# Designing a minibinder against a maleylpyruvate isomerase domain protein

One glutamate stands out in this binding site: it sits on a target loop, where a tyrosine and arginines from the binder converge. The target is a mycothiol-dependent maleylpyruvate isomerase metal-binding domain-containing protein, and its partner is a 63-residue helical minibinder. Every structure and every change in binding described here is predicted, not measured.

Target sequence: MSQMGSLVTAATAETRRAVEPALDRDWDVAAGELDWSCRATAAHIADDLFSYASQVVAHPAAGYLPIEAVIEPGASPEALLQSVVMCGELLRLAVAAGSPDVRAWHPYGVSDPDGFAAMGIVEVLVHTYDITRGLALDWAPPAALCAPVLARLFPDAPAGDPSAALLWCTGRIALPDRPRLQQWRWDSSVAPS

Starting binder: MDEELEEVVREFAREIGLFEEYDVLRAFRRYRRLRGYEKTAEEFIEGFLEAEDEDDILHLLFT

The predicted pose of the binder on its target:
């Protein structure tokens, strides 16, 4: 049973919980410092989760499959969140069914089912941070969800609070002794035995 | 109209030869969904031309 896959469900549930107080706010405001809206950012999360599920299931040698999850532009925040949760469940199910020997293309390194689950969790948590900044909510990604994805994807992650470490690794904040990153990426590759 | 815009992006992808043609097209579609459907192929391509290396391009496309 994949532990990382189960954490996808926890991450999307946390997104829904985090933004629940703001469902009636203007989701067309910018998501934090992003150049696009909270509405568009939520739709982007769903498409990422869908795409990672499709990579795990089909495991193409190069590139993404020519299929995308597109949310209707007028979808309500409630429908957007339901779509994020649903696409997260597609990824969880794909990871649960996948052999740990599956390898599938990702631009930051050919990865395994747990790697795609971890990347999905990062997309969910970090863009939830962006959305909560845009909606004026006081939220940070839960440390218990951040720690496993840091271990899997960020070999140079700073020690200390996993929530702060993930936000630093993804260019969202500075730390006391570390300036904010201008460029960042994860390493999705599978470590040698 | 969208076919014409997408063909410009496909031709660009072929010319640079760094990524599969569909991956660049997918990025363009996502760019327009995020930034607005009024965005042109030339505006998207400018982002590629401003990147300093492959990792910058992947970051633009991925995030």
């Amino acid at each position: 049973m994949s532990q990382m896959g189960s954490l996808v469900t926890a991450a999307t549930a946390e997104t829904r919980r985090a933004v629940e107080p703001a469902l009636d706010r203007d989701w067309d405001v910018a998501a934090g410092e992003l150049d696009w809206s909270c509405r568009a950012t939520a739709a982007h999360i769903a498409d990422d989760l869908f795409s990672y599920a499709s990579q795990v299931v089909a495991h193409p040698a190069a590139g993404y499959l020519p299929i995308e999850a597109v949310i209707e532009p007028g979808a309500s925040p409630e429908a957007l969140l339901q779509s994020v949760v649903m696409c997260g469940e597609l990824l969880r199910l794909a990871v649960a069914a996948g052999s740990p020997d599956v390898r599938a293309w990702h631009p930051y390194g050919v990865s395994d089912p747990d790697g795609f689950a971890a990347m999905g969790i990062v997309e969910v948590l970090v863009h939830t941070y962006d959305i909560t900044r845009g909606l004026a909510l006081d939220w940070a990604p839960p440390a218990a969800l951040c720690a496993p994805v840091l271990a899997r994807l960020f070999p140079d992650a700073p020690a200390g609070d996993p929530s702060a470490a993930l936000l630093w690794c993804t260019g969202r904040i500075a730390l006391p002794d570390r300036p904010r990153l201008q460029q960042w990426r994860w390493d999705s590759s599978v470590a040698p035995s | 109209m969208d076919e014409e815009l997408e063909e410009v992006v496909r031709e660009f992808a072929r010319e640079i030869g760094l990524f599969e043609e569909y991956d660049v097209l997918r990025a363009f579609r996502r760019y327009r969904r995020l930034r607005g459907y009024e965005k042109t192929a030339e505006e998207f391509i400018e982002g590629f031309l401003e990147a300093e290396d492959e990792d910058d391009i992947l970051h633009l496309l991925f995030t």

That glutamate is Glu68, and with the target's Asp47 and Asp48 it forms an acidic patch. The binder's second helix meets the patch with Arg29, Arg30 and Arg33, while its Tyr22, Asp23 and Arg26 lie along the target loop around Tyr64. The binder's fourth helix reaches the target's Tyr108, Gln183 and Arg185. Each mutant is made from the current lead and compared with it, beginning with the starting binder.

1. What happens with Arg29Glu + Arg33Pro + Phe62Ile in the binder? The result is a large predicted loss, and the mutant cannot be placed reliably on the target. Both arginines form salt bridges with the acidic patch in the current lead, while Phe62, on the fourth helix, only grazes the target's Tyr64. Glutamate could repel the patch and proline could disrupt the second helix, but this mutant cannot separate the effects of its three mutations.

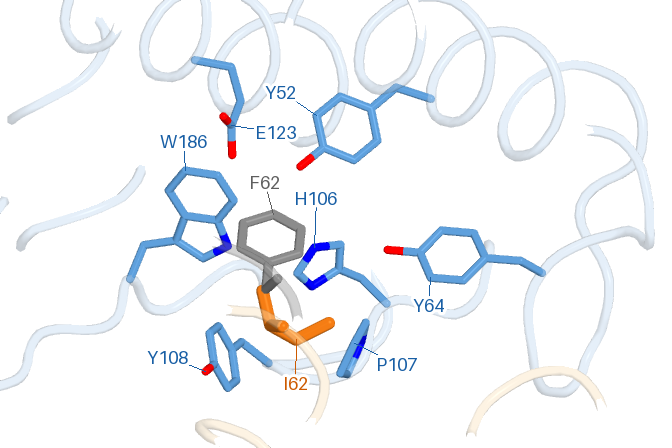
Phe62Ile is shown with the old side chain in gray, the new one in orange and target residues, including Tyr64, Pro107 and Tyr108, in blue. Each close-up shows one of several predicted models, with close polar atoms joined by dashes; the text counts only contacts that most of the models share.

2. Does Phe62Tyr, which adds a hydroxyl to the ring, make a difference? It is predicted to be harmless but no better, so the current lead stays. The tyrosine settles against the target's Tyr64, Trp105 and Pro107, while binder Tyr22 loses its hydrogen bond to Glu68. The fuller packing and the lost bond may offset each other.

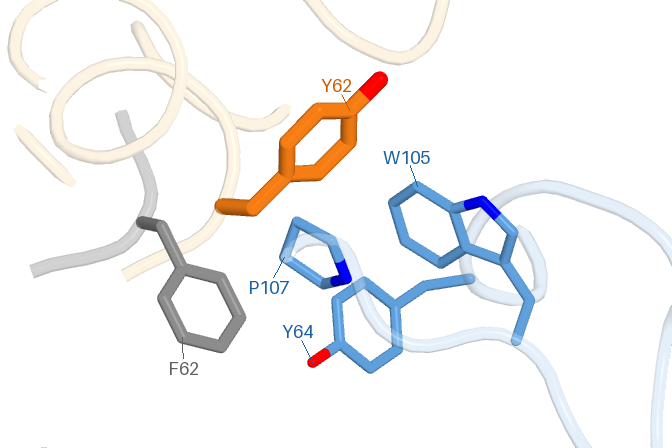
Phe62Tyr is shown with the target's Tyr64, Trp105 and Pro107, the old binder overlaid on the new pose.

3. Can a smaller polar side chain serve on the second helix, as in Arg33Asn? This mutant comes out behind in the prediction. Arg33 bridges the target's Asp47 and Glu68 and rests against Val70, and asparagine probably lacks both the charge and the reach to do so. Its own contacts are unknown, because the modelled complex is uncertain.

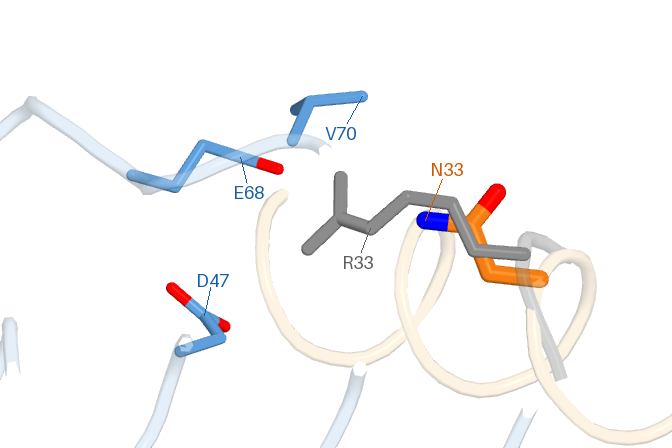
Arg33Asn is shown with the target's Asp47, Glu68 and Val70.

4. What about a ring at the same position, with Arg33His? This is also predicted to be harmful, and again no dependable binding arrangement emerges. Histidine is shorter than arginine and mostly uncharged at neutral pH. Together, the two replacements suggest that spanning the target's Asp47 and Glu68 takes a long, positive side chain.

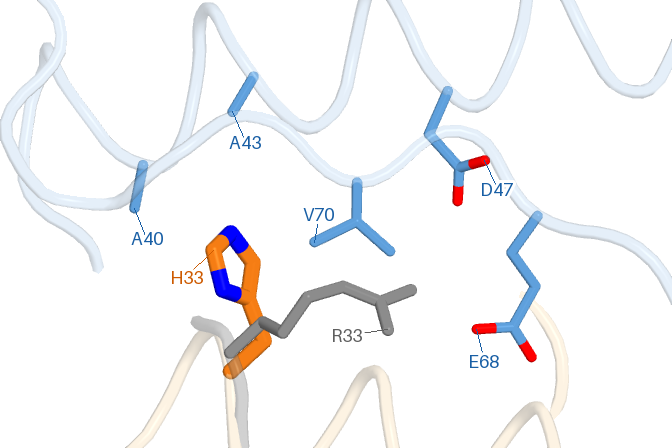
Arg33His is shown with the target's Ala40, Ala43, Asp47, Glu68 and Val70.

5. How does Thr63Ile, at the binder's C-terminus, fare? It brings a predicted gain and becomes the current lead. Threonine only brushes the target's His44, whereas isoleucine lies against Trp36 and hydrogen-bonds to His44 through its backbone. A more hydrophobic side chain plausibly suits the tryptophan ring and helps settle the end of the chain.

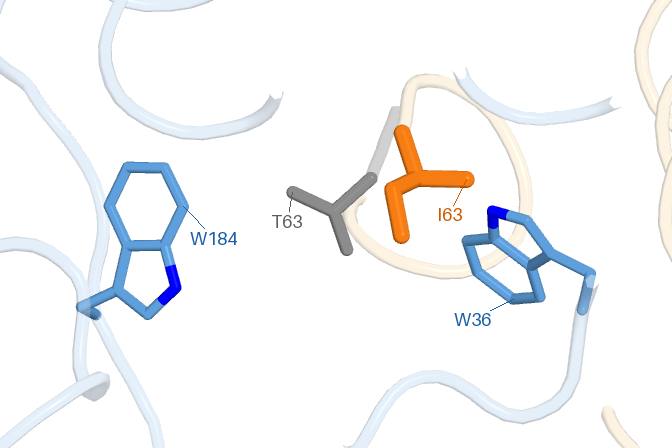
Thr63Ile is shown with the target's Trp36 and Trp184.

6. Does a hydrophobic side chain suit the second helix, as in Arg26Leu? The mutant comes out far behind in the prediction, with its position on the target unresolved. Arg26 hydrogen-bonds to the target's Ser51 and leans on Tyr64. Leucine's side chain cannot make that bond, and removing a positive charge near the acidic patch may add to the cost.

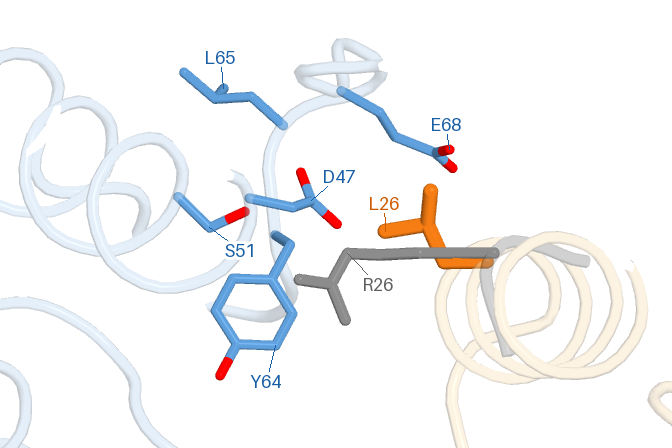
Arg26Leu is shown with the target's Asp47, Ser51, Tyr64, Leu65 and Glu68.

7. What follows from Asp56Glu, which lengthens an acidic side chain on the fourth helix? It is predicted to be helpful and joins Ile63 in the current lead. Aspartate hydrogen-bonds to the target's Gln183, while glutamate keeps the charge but makes only glancing contact there. The contacts do not explain this gain.

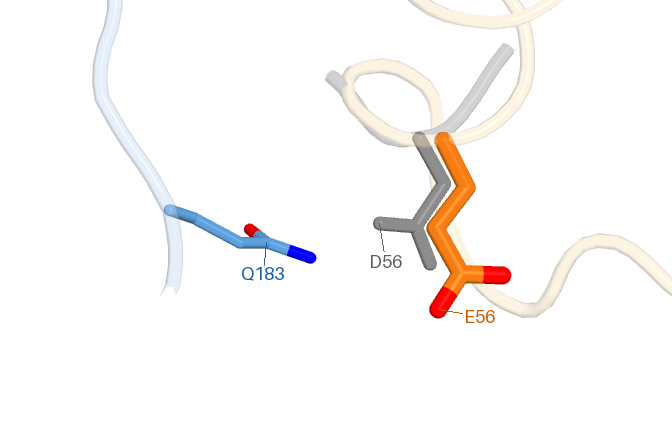
Asp56Glu is shown with the target's Gln183.

8. How does the binder respond to Arg29Asn, in the middle of the second helix? The predicted loss is large. The salt bridge to the target's Glu68 disappears, and the short, neutral asparagine finds no lasting partner. Binder Tyr22 also loses its hold on the target's Leu65 and Glu68, which suggests that Arg29 helps seat the neighboring stretch of helix against the loop.

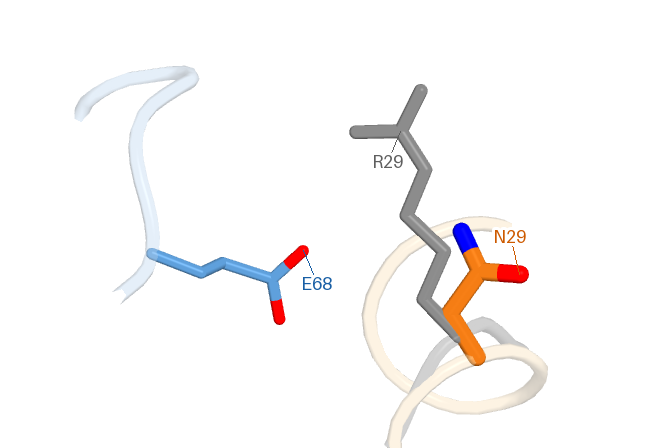
Arg29Asn is shown with the target's Glu68.

9. Is one positive side chain as good as another, as Arg30Lys tests? Lysine comes out behind in the prediction. Arg30 pairs with the target's Asp47 and Asp48 and hydrogen-bonds to His44, but lysine retains only Asp47. Elsewhere, binder Arg26 gains contact with Glu68, while Tyr22 loses Leu65 and Glu68. Arginine's broad guanidinium group probably engages neighboring acids more readily than lysine's compact amine.

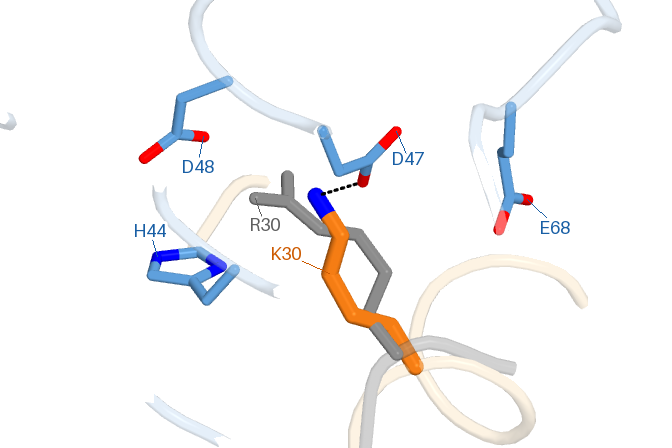
Arg30Lys is shown with the target's His44, Asp47, Asp48 and Glu68.

10. What if two fourth-helix mutations accompany that lysine, in Arg30Lys + Glu56His + Leu58Glu? The combination is predicted to be very harmful. This time Lys30 reaches both Asp47 and Asp48 on the target, though not His44. His56 rests against Gln183, and Glu58 trades leucine's contact with Tyr108 for a salt bridge to Arg185. Losing hydrophobic packing may matter, but no single mutation can be assigned the larger loss. A new salt bridge evidently does not guarantee a better prediction.

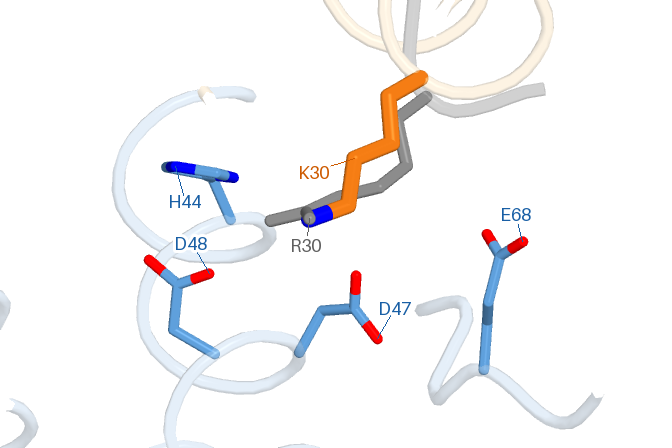
Arg30Lys, one of this mutant's three mutations, is shown with the target's His44, Asp47, Asp48 and Glu68.

11. What does trimming the same side chain to a methyl group, with Arg30Ala, do? It causes a large predicted loss. Alanine keeps none of arginine's bonds to the target's His44, Asp47 and Asp48, and makes no stable contact of its own. The order among the single mutations, with lysine behind arginine and alanine far behind, suggests that both a charge and the shape carrying it matter.

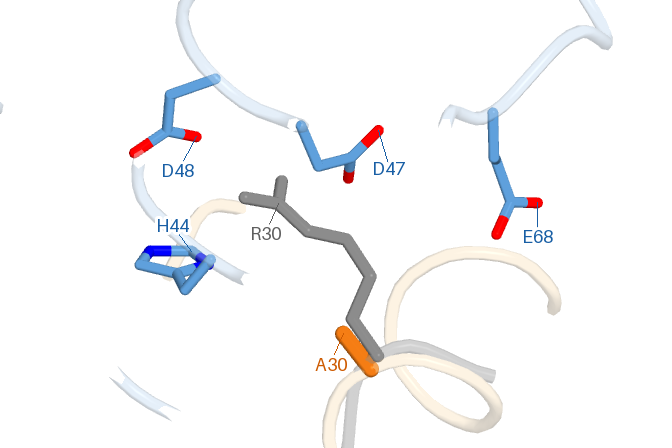
Arg30Ala is shown with the target's His44, Asp47, Asp48 and Glu68.

12. Would the second helix benefit from another arginine, through Tyr22Arg? The prediction puts this mutant far behind. Tyrosine lies against the target's Leu65, Pro66 and Glu68 and hydrogen-bonds to the last, whereas arginine holds on to nothing consistently. Some packing is gained elsewhere, but binder Asp23 lets go of Gly63 and Tyr64, and Arg26 loses its bond to Ser51. This loop seems to suit a flat ring with a polar tip better than an extra charge.

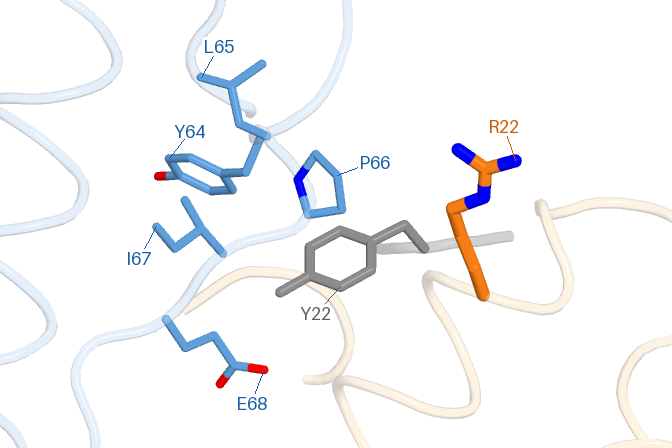
Tyr22Arg is shown with the target loop from Tyr64 to Glu68.

13. Does the position of a side chain's branch matter, as in Leu58Ile? This mutant comes out ahead in the prediction and becomes the current lead. Leucine contacts the target's Tyr108, and isoleucine covers Pro107 as well. Binder Asp55 also gains packing and a hydrogen bond with Tyr108, and Arg26 gains a salt bridge to Asp47. The new shape may seat the fourth helix more snugly on these two rings.

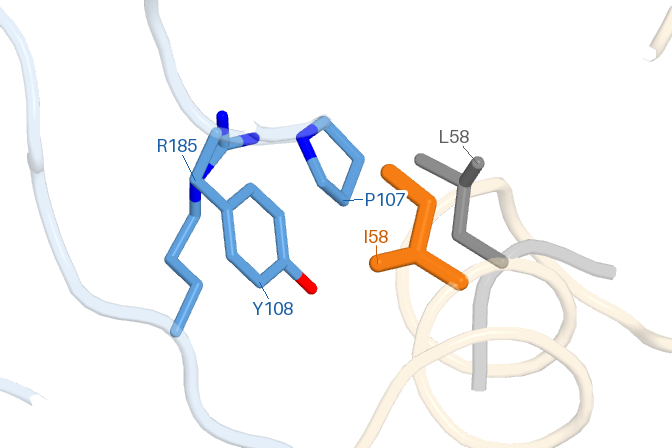
Leu58Ile is shown with the target's Pro107, Tyr108 and Arg185.

14. With Ile58 in place, how does Tyr22Arg fare? It is still predicted to be harmful, though by a smaller margin. Arginine now hydrogen-bonds to the backbone of the target's Tyr64, but gives up tyrosine's contacts with Leu65, Pro66 and Glu68. Binder Asp23 again loses Gly63 and Tyr64, and Glu20 loses Ala62. In both backgrounds, tyrosine appears to support its neighbors' contacts as well as making its own.

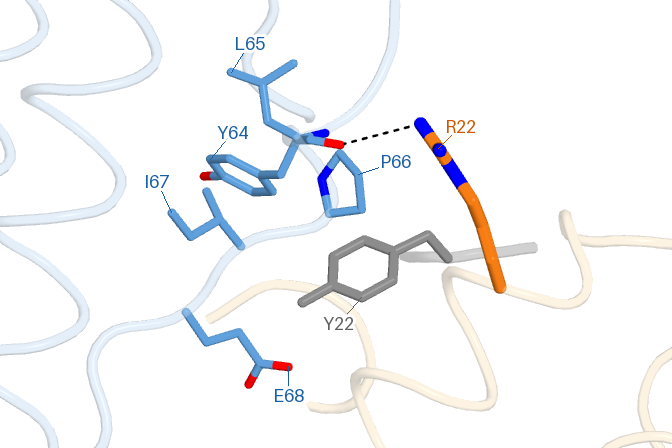
Tyr22Arg is shown with the target's Tyr64, Leu65, Pro66, Ile67 and Glu68.

15. What happens next door with Asp23Leu, which exchanges an acid for a nonpolar side chain? The answer is a predicted loss. Leucine still touches the target's Gly63 but lacks aspartate's hydrogen bond to the Tyr64 backbone. Binder Tyr22 bonds to that backbone instead and leaves Leu65 and Pro66, while Glu20 leaves Ala62. A new hydrogen bond from binder Glu56 to Gln183 apparently does not make up for this rearrangement.

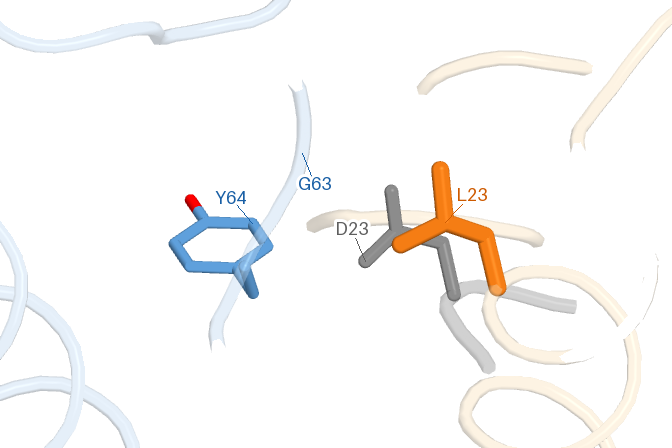
Asp23Leu is shown with the target's Gly63 and Tyr64.

16. What comes of Leu5Gln + Val8Ala + Leu60Phe, spread over the first and fourth helices? Together they give a predicted gain, and all three enter the current lead. None of these positions makes sustained contact with the target, before or after. Elsewhere, binder Tyr22 regains packing with Glu68, and the backbones of Asp55 and His59 hydrogen-bond to the target's Tyr108. Asp55's earlier bond to Tyr108 and Arg26's salt bridge to Asp47 are lost. An indirect effect on how the helices sit is plausible, but it cannot be credited to any one mutation.

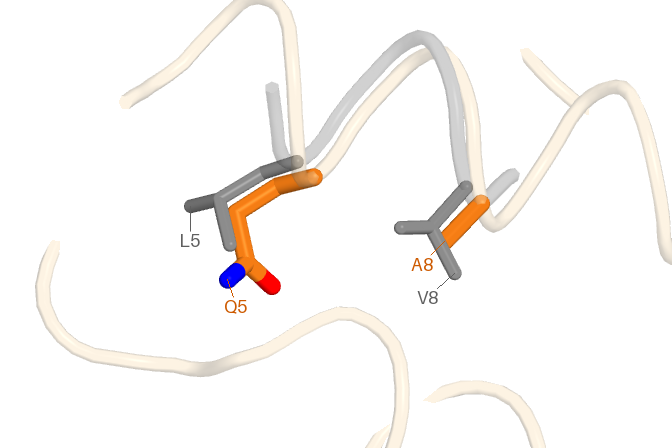
Leu5Gln + Val8Ala is shown, with no target residue near enough to be drawn.

17. Would a small side chain work at position 23, as in Asp23Ala? It is predicted to be very harmful, and the current lead stays. Alanine loses both the contact with the target's Gly63 and the bond to the Tyr64 backbone, and binder Tyr22 no longer rests against Glu68. Leucine keeps the Gly63 contact and costs less, so both bulk and hydrogen bonding may count, although the two mutants come from different leads.

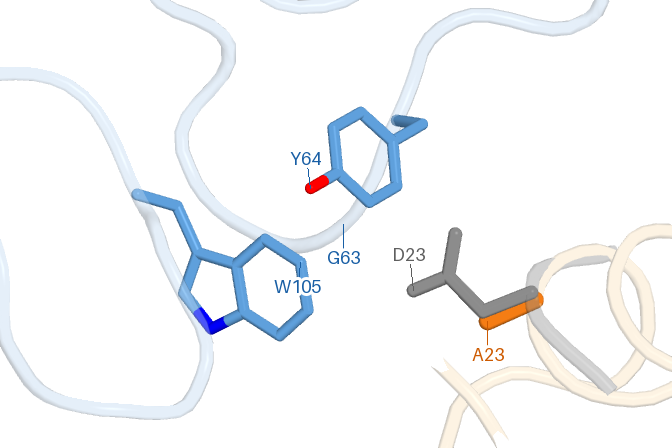
Asp23Ala is shown with the target's Gly63, Tyr64 and Trp105.

The best design overall is mutant 16, which carries Leu5Gln + Val8Ala + Asp56Glu + Leu58Ile + Leu60Phe + Thr63Ile and comes out far ahead of the starting binder in the prediction.

Final binder: MDEEQEEAVREFAREIGLFEEYDVLRAFRRYRRLRGYEKTAEEFIEGFLEAEDEDEIIHFLFI

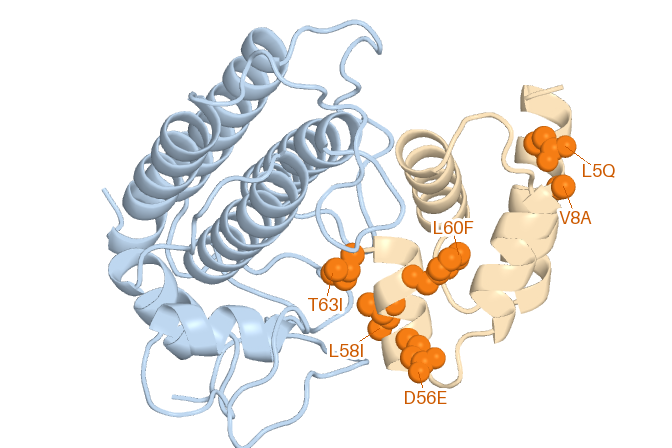
The whole final complex is shown with the target in pale blue, the binder in pale orange and the side chains that differ from the start as orange spheres.

What, then, does this target want from a binder? The predictions favor a helix that presents arginines to the acidic patch: Arg29 to Glu68, Arg30 to Asp47 and Asp48, and Arg33 to Asp47 and Glu68. Alongside them they favor Arg26 for the target's Ser51 and Tyr64, a tyrosine at 22 to cover Leu65 and Pro66 and bond to Glu68, and an aspartate at 23 to bond to the Tyr64 backbone.

Toward the binder's C-terminus, they favor hydrophobic side chains against the target's rings. Ile58 meets Pro107 and Tyr108, and in the final model Ile63 lies against Tyr108, Trp184 and Trp186, with its backbone bonded to His44. Phenylalanine and tyrosine do about equally well at 62, and glutamate is preferred to aspartate at 56 for reasons that remain unclear. Binder Leu34, Arg35, Asp55 and His59 also contact the target, but no mutant tests them.

The predictions disfavor shortening or neutralizing the arginines at 26, 29, 30 and 33, and even lysine falls short at 30. They also disfavor arginine at 22 and leucine or alanine at 23. Every predicted gain here leaves the second helix's sequence intact and comes from changes elsewhere in the binder.